# Tuning a minibinder against nitrogen regulatory protein P-II

Target, nitrogen regulatory protein P-II: MEMHKAKRVEIIIEAPMERRLTEALVAAGVTGFTILPVLGGSGRSGVWSREGQVSRAGGMVAFICILKEERLDTLLKRAMPLVAHHIGVVSVTDCDVMRAERF

Starting minibinder, 90 residues: MDPKLHALAAQVYQIFDTAADGKLEVVLVVSVQPAKDEDGNDVQAVNIEIYQREPGGKLWRYPYNFNFVLKDLDKRRKGILEQARIDAAS

Here is the predicted structure of the unmutated complex.
Amino acid sequence: MEMHKAKRVEIIIEAPMERRLTEALVAAGVTGFTILPVLGGSGRSGVWSREGQVSRAGGMVAFICILKEERLDTLLKRAMPLVAHHIGVVSVTDCDVMRAERF
Amino acid sequence: MDPKLHALAAQVYQIFDTAADGKLEVVLVVSVQPAKDEDGNDVQAVNIEIYQREPGGKLWRYPYNFNFVLKDLDKRRKGILEQARIDAAS
Repeated sequence: MEMHKAKRVEIIIEAPMERRLTEALVAAGVTGFTILPVLGGSGRSGVWSREGQVSRAGGMVAFICILKEERLDTLLKRAMPLVAHHIGVVSVTDCDVMRAERF
Repeated sequence: MDPKLHALAAQVYQIFDTAADGKLEVVLVVSVQPAKDEDGNDVQAVNIEIYQREPGGKLWRYPYNFNFVLKDLDKRRKGILEQARIDAAS
């Protein structure tokens, strides 16, 4: 079984942005992703620990996307404006993928 | 990729793919990152994720995860395969 090189993109963003980020990823042609709740974490200096961060509206969600490197720029062009205007972070990691069809 | 890691990943993939029985799309993802162990030594941290979904869907199910240090692969292999069989049958 062959492995294929890919990028694992994780986008953590404020929970109210879930729908908008989903729409951006679909518009970018992302064929699949995972949405995970974020139970907690450290924020940027002095902001995430404010009184509002314990509310459900102040919670975070994580999106995980696995895509070929050639698709990365398109994804980031659609996602980064949302991340830049809200509390969030994007990480990109190299990975190897195995599946029944070529990735 | 380390050949033993590749072989382990292939075995894990086969366990989940066999259990899916054509009803679920299965994707296995391997990430290897430099890290420090509890004594401060350089190690290679391995994460194996298994994503599953119904064909035609966009959302993957919450992935199964296996995490270990690459140098420990031989001693972890049996336990990882045993847990994979349990997870795939659930």

The site lay mostly on the target's β-strands. The binder's first strand paired with the backbone of target Asp96 and Met98, while a binder loop paired with target Phe33. Between these stretches, the target presented hydrophobic Ile64 and Ile66, with Arg8 and Arg99 nearby. The binder's first helix covered target Met1, Met3 and Met98.

All structures and binding outcomes here were computed predictions, and none was measured. Every mutation was in the binder, and each round began from the best design so far.

## Round 1: Tyr13→Glu and Glu49→Arg

My guess from the modelling is that Tyr13→Glu with Glu49→Arg greatly weakened binding. On the first helix, Tyr13 had rested against target Met1, Met98 and Arg99 and hydrogen-bonded to the Ala100 backbone. On the second strand, Glu49 had formed a salt bridge with target Arg8.

The variant could not be placed reliably, so its contacts were unknown. Losing the ring and setting a positive charge opposite Arg8 could each have hurt. The starting design stayed.

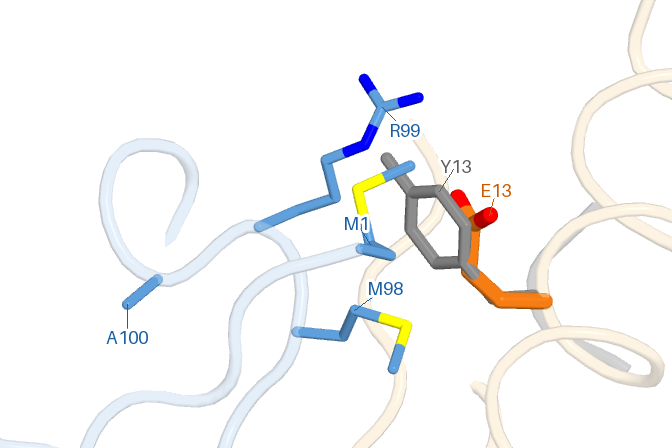
Tyr13→Glu, with the old side chain gray, the new one orange, and target Met1, Met98, Arg99 and Ala100 blue. Here and below, any dashes link polar atoms that lie close in one sampled model; the text counts only contacts that most of the models share.

## Round 2: Val27→Met and Lys58→Ile

Against the target, the Val27→Met, Lys58→Ile variant was predicted to perform far better than the starting design. On the first strand, Val27 had contacted only target Arg99, whereas methionine also reached Ile66 and Val97. In the loop, Ile58 kept the backbone hydrogen bond to target Phe33 and added packing against it. Binder Trp60 also gained contact with target Arg99.

Both mutations plausibly buried more hydrophobic surface, though their shares could not be separated. Both were carried forward.

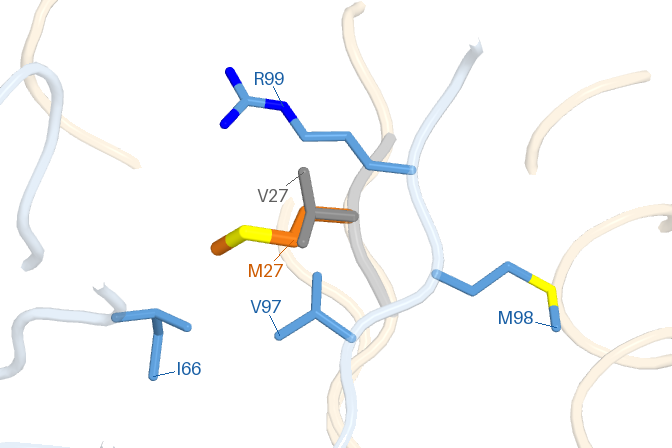
Val27→Met with target Ile66, Val97, Met98 and Arg99.

## Round 3: Leu28→Phe

A note on Leu28→Phe: it weakened predicted affinity. This first-strand residue kept its backbone bond and packing with target Met98 and newly reached Met3, but binder Ala10 lost contact with Met98. The rigid ring may have crowded the space between the binder's strand and helix. Leucine stayed.

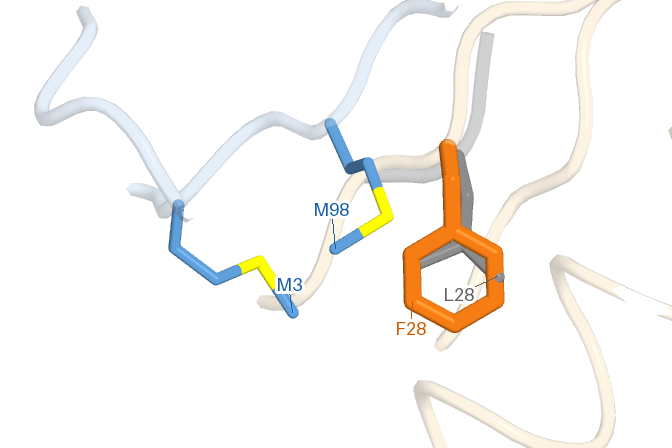
Leu28→Phe with target Met3 and Met98.

## Round 4: Leu28→Ile

My reading is that Leu28→Ile left predicted binding about unchanged. Isoleucine preserved the backbone bond to target Met98 but lost leucine's packing against it. A similarly sized hydrophobe that suits strands was apparently an adequate substitute, but it was not adopted.

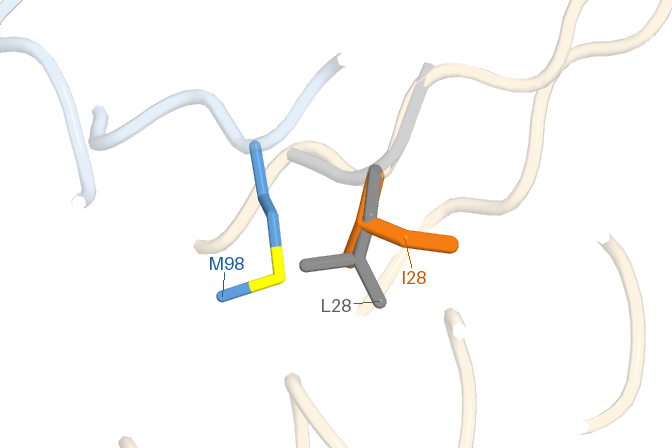
Leu28→Ile with target Met98.

## Round 5: Tyr51→Gln

The Tyr51→Gln variant was predicted to perform worse than the best design so far. On the second strand, tyrosine had only grazed target Arg8, Thr34 and Ile64, and glutamine was similarly loose against Thr34, Ile64 and Ile66. Such faint contacts did not explain the loss. Tyrosine was retained.

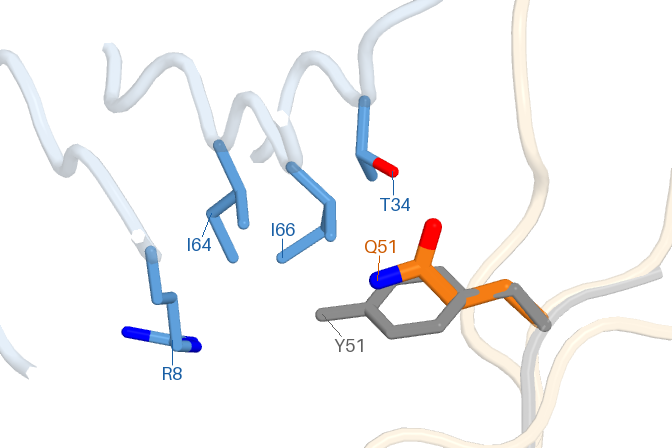
Tyr51→Gln with target Arg8, Thr34, Ile64 and Ile66.

## Round 6: Tyr51→Trp and Ile58→Val

As for Tyr51→Trp with Ile58→Val, the pair lowered computed affinity. Tryptophan made firmer contact than tyrosine, lying against target Thr34, Ile64 and Ile66. Val58 kept both the backbone bond and the packing with target Phe33, and binder Trp60 gained a backbone hydrogen bond to target Thr34.

Nothing in these contacts accounted for the decline, a reminder that added contact need not improve a design. Neither mutation was kept.

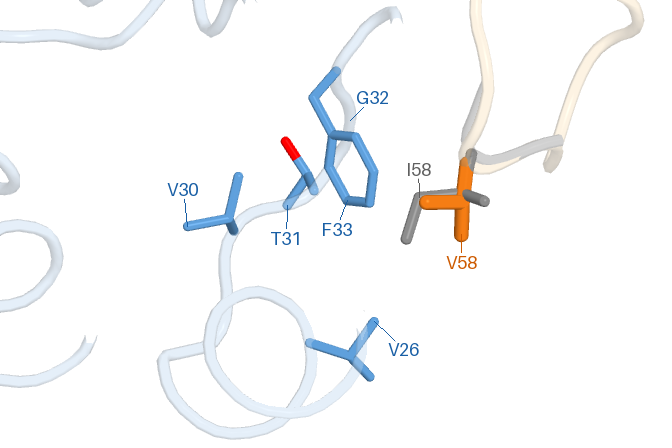
Ile58→Val with target Val26, Val30, Thr31, Gly32 and Phe33.

## Round 7: Glu49→Leu and Ile58→Val

My guess from the prediction is that Glu49→Leu with Ile58→Val sharply weakened binding. Leu49 gave up the salt bridge to target Arg8 and found no consistent partner. Val58 held its backbone bond to target Phe33 but lost the packing, while binder Trp60 again bonded to target Thr34.

I suspect the missing salt bridge, although valine was present in the previous loss too and could have contributed. Both mutations were dropped.

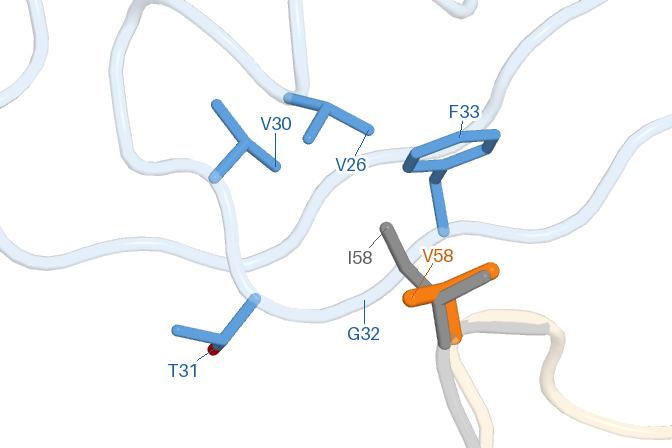
Ile58→Val shown with target Val26, Val30, Thr31, Gly32 and Phe33.

## Round 8: Arg61→Asn

In the model, the Arg61→Asn variant performed on par with the best design so far. Both side chains merely brushed target Thr34 from the binder's loop, so length and charge probably mattered little there. Arginine stayed.

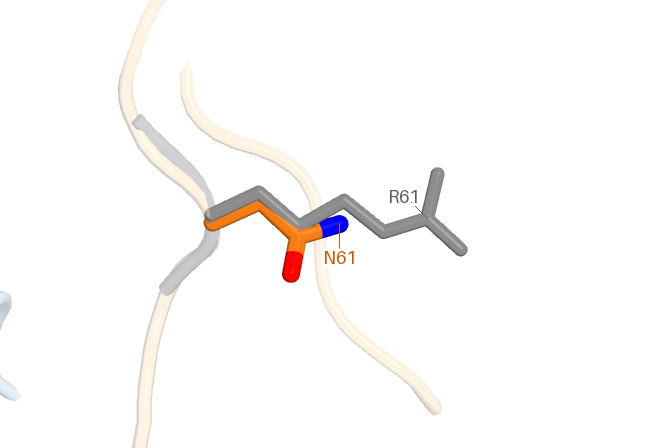
Arg61→Asn, with no target residue near enough to draw.

## Round 9: Tyr13→Ile

A note on Tyr13→Ile: it left predicted affinity roughly as it was. Isoleucine still lay against target Met1, Met98 and Arg99 but, lacking a hydroxyl, lost the bond to the Ala100 backbone.

The surroundings also shifted. Binder Asp17 gained packing and a salt bridge with target Arg99, and binder Glu25 met target Arg102. Meanwhile, binder Ala10 and Leu28 lost packing with target Met98, as did binder Met27 with Arg99. These changes may have cancelled out, and tyrosine was kept.

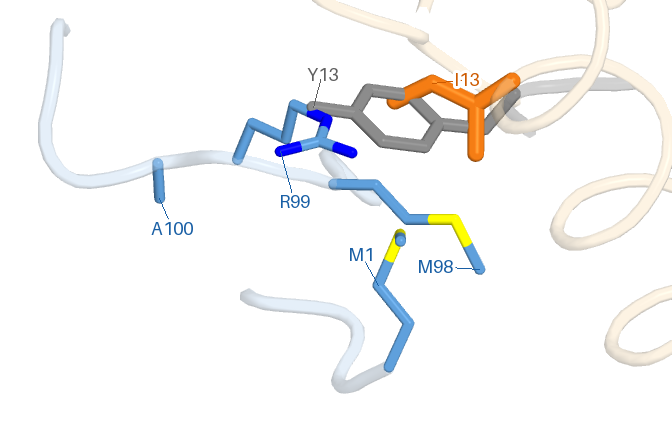
Tyr13→Ile with target Met1, Met98, Arg99 and Ala100.

## Round 10: Ser31→Val

My reading is that Ser31→Val strengthened predicted binding. On the first strand, serine had lightly touched target Arg8, Asp94 and Cys95. Valine added only a glancing contact with target Thr93, while binder Trp60 gained the backbone bond to target Thr34.

That bond had also appeared in losing variants, so the contacts offered little explanation. Valine favors β-structure and may have steadied the pairing strand. It was carried forward alongside Met27 and Ile58.

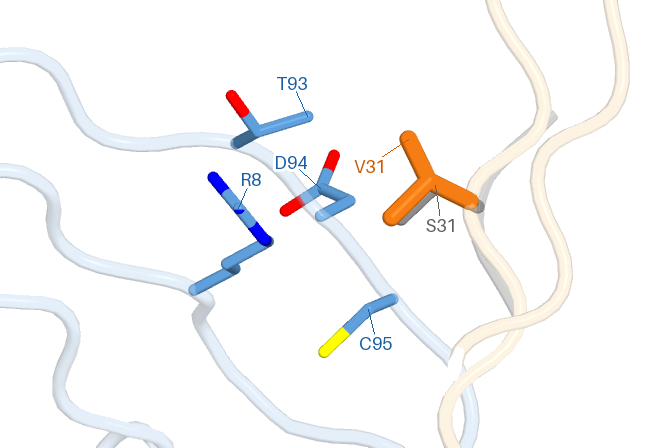
Ser31→Val with target Arg8, Thr93, Asp94 and Cys95.

## Round 11: Met27→Gln and Val29→Asn

Against the target, the Met27→Gln, Val29→Asn variant was predicted to perform far worse than the best design so far. Gln27 lost target Ile66, kept Val97 and Arg99, and added a hydrogen bond to Arg99. Further along the strand, Asn29 sat against target Ile66 and Cys95 as valine had, and binder Tyr51 also settled against Ile66.

Amides give up favorable bonds with water when buried against hydrophobic surface, a cost that probably outweighed the gains. Neither was kept.

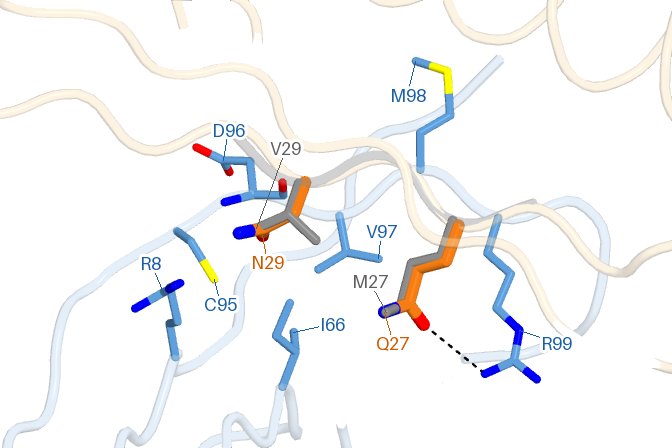
Met27→Gln and Val29→Asn with target Arg8, Ile66 and Cys95 through Arg99.

## Round 12: Glu49→Leu and Tyr51→Gly

As for Glu49→Leu with Tyr51→Gly, expected affinity fell steeply, and no dependable model of the complex emerged. Leucine could not replace the salt bridge to target Arg8, and glycine removed a ring that had skimmed target Arg8, Thr34, Ile64 and Ile66. Its flexibility may also have loosened the binder's second strand. The pair was discarded.

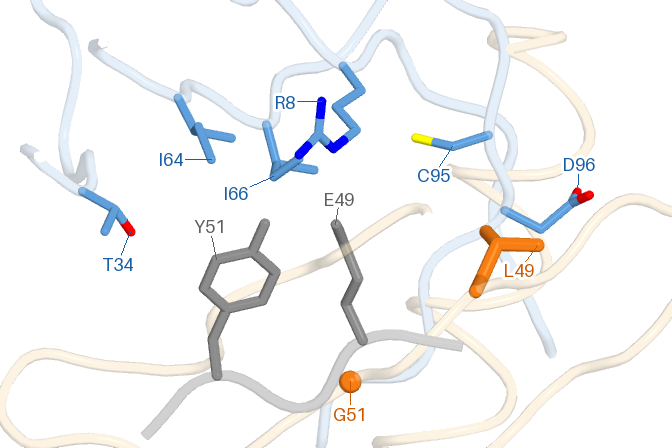
Tyr51→Gly and Glu49→Leu laid onto the earlier design's pose, with target Arg8, Thr34, Ile64, Ile66, Cys95 and Asp96.

## Round 13: Ala10→Glu

My guess from the model is that Ala10→Glu left binding about unchanged. From the first helix, glutamate preserved alanine's contact with target Met98, reached target Met1 and hydrogen-bonded to its backbone. Partly burying a charge may have offset those additions. Alanine stayed.

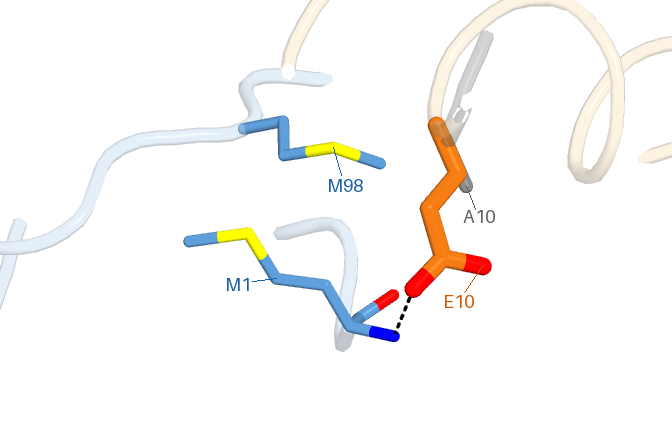
Ala10→Glu with target Met1 and Met98.

## Round 14: Glu49→Tyr and Arg53→Val

The Glu49→Tyr, Arg53→Val variant was computed to perform worse than the best design so far. Tyr49 leaned against target Arg8 in place of the salt bridge. On the same strand, Arg53 had bonded to the backbone of target Thr31 while sitting near the like charge of Arg99, whereas valine made no lasting contact.

Binder Tyr51 gained packing with target Thr34, binder Trp60 traded target Arg99 for Ile66, and binder Ile58 lost packing with target Phe33. The lost polar bonds probably outweighed any relief from repulsion. Both mutations were dropped.

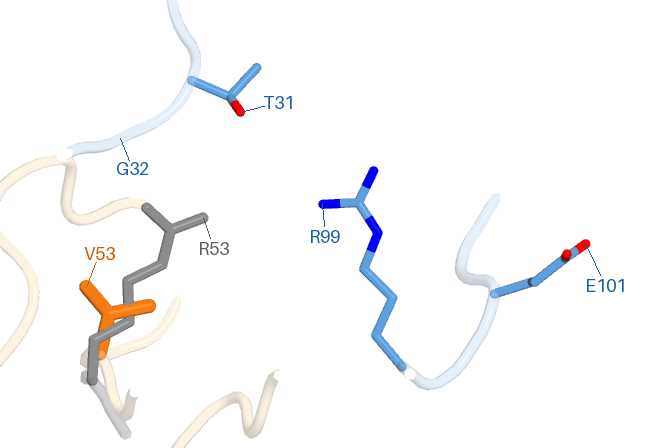
Arg53→Val with target Thr31, Gly32, Arg99 and Glu101.

## Round 15: Leu28→Lys

A note on Leu28→Lys: it greatly weakened predicted affinity. Lysine retained the backbone bond and packing with target Met98 and also reached Met3. The likely problem was a charge confined among methionines with no salt-bridge partner. Leucine stayed.

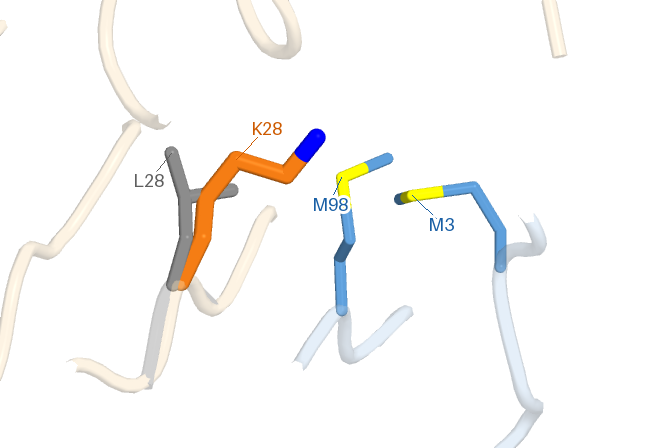
Leu28→Lys with target Met3 and Met98.

## Round 16: Met27→Lys and Gln33→Arg

My reading is that Met27→Lys with Gln33→Arg weakened predicted binding. Lys27 still contacted target Ile66 and Val97 but lost Arg99. On the same strand, Arg33 kept glutamine's packing with target Thr93 and added a hydrogen bond to it, but came close to target Arg8.

Either positive charge could have been unwelcome near these target arginines, and Lys27 also faced hydrophobic surface. Neither was kept.

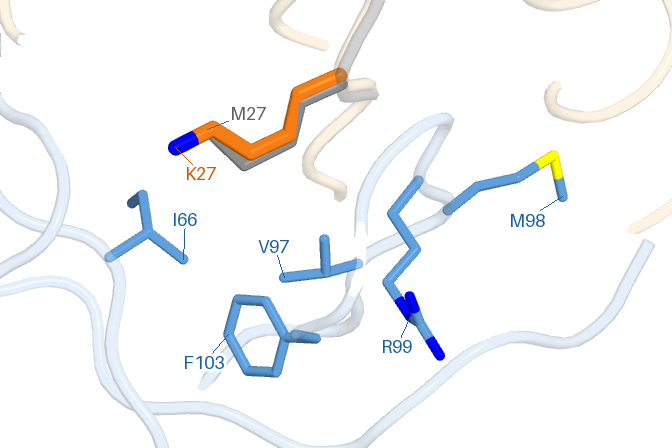
Met27→Lys with target Ile66, Val97, Met98, Arg99 and Phe103.

## The best design and what the target wants

The top-ranked variant carried Val27→Met, Ser31→Val and Lys58→Ile. It had a confidently modelled interface and was predicted to bind far better than the start.

Final sequence: MDPKLHALAAQVYQIFDTAADGKLEVMLVVVVQPAKDEDGNDVQAVNIEIYQREPGGILWRYPYNFNFVLKDLDKRRKGILEQARIDAAS

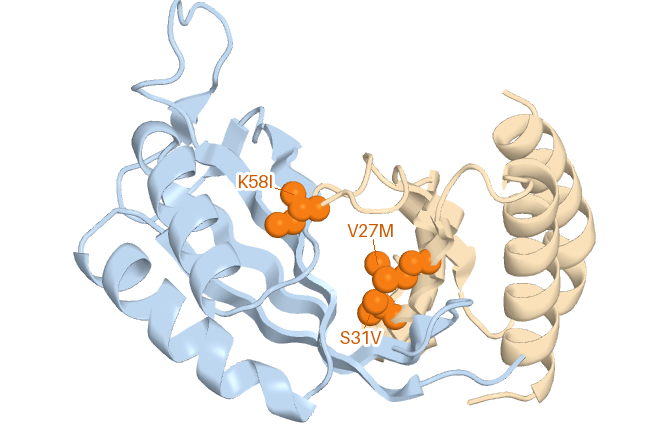
The whole final complex, target pale blue and binder pale orange, with side chains that differ from the start as orange spheres.

The predictions favored backbone pairing supported by hydrophobic side chains. Binder Leu28 and Val30 paired with target Met98 and Asp96, while binder Ile58 and Trp60 paired with target Phe33. Around that framework, they favored binder Met27 and Val29 against target Ile66, leucine or isoleucine at binder position 28, and strand-friendly valine at 31.

On the binder's second strand, the preferred combination was Glu49 opposite target Arg8, tyrosine at 51, and Arg53 reaching the backbone of target Thr31. The evidence for binder positions 27, 29, 49, 53 and 58 came only from paired mutations. Positions 10, 13 and 61 tolerated glutamate, isoleucine and asparagine, respectively.

The predictions argued against a ring or positive charge at 28, amides over the hydrophobic patch, replacing the acid at 49, and adding positive charge near the target's arginines. Extra contacts alone were a poor guide, since several variants gained them and still ranked lower.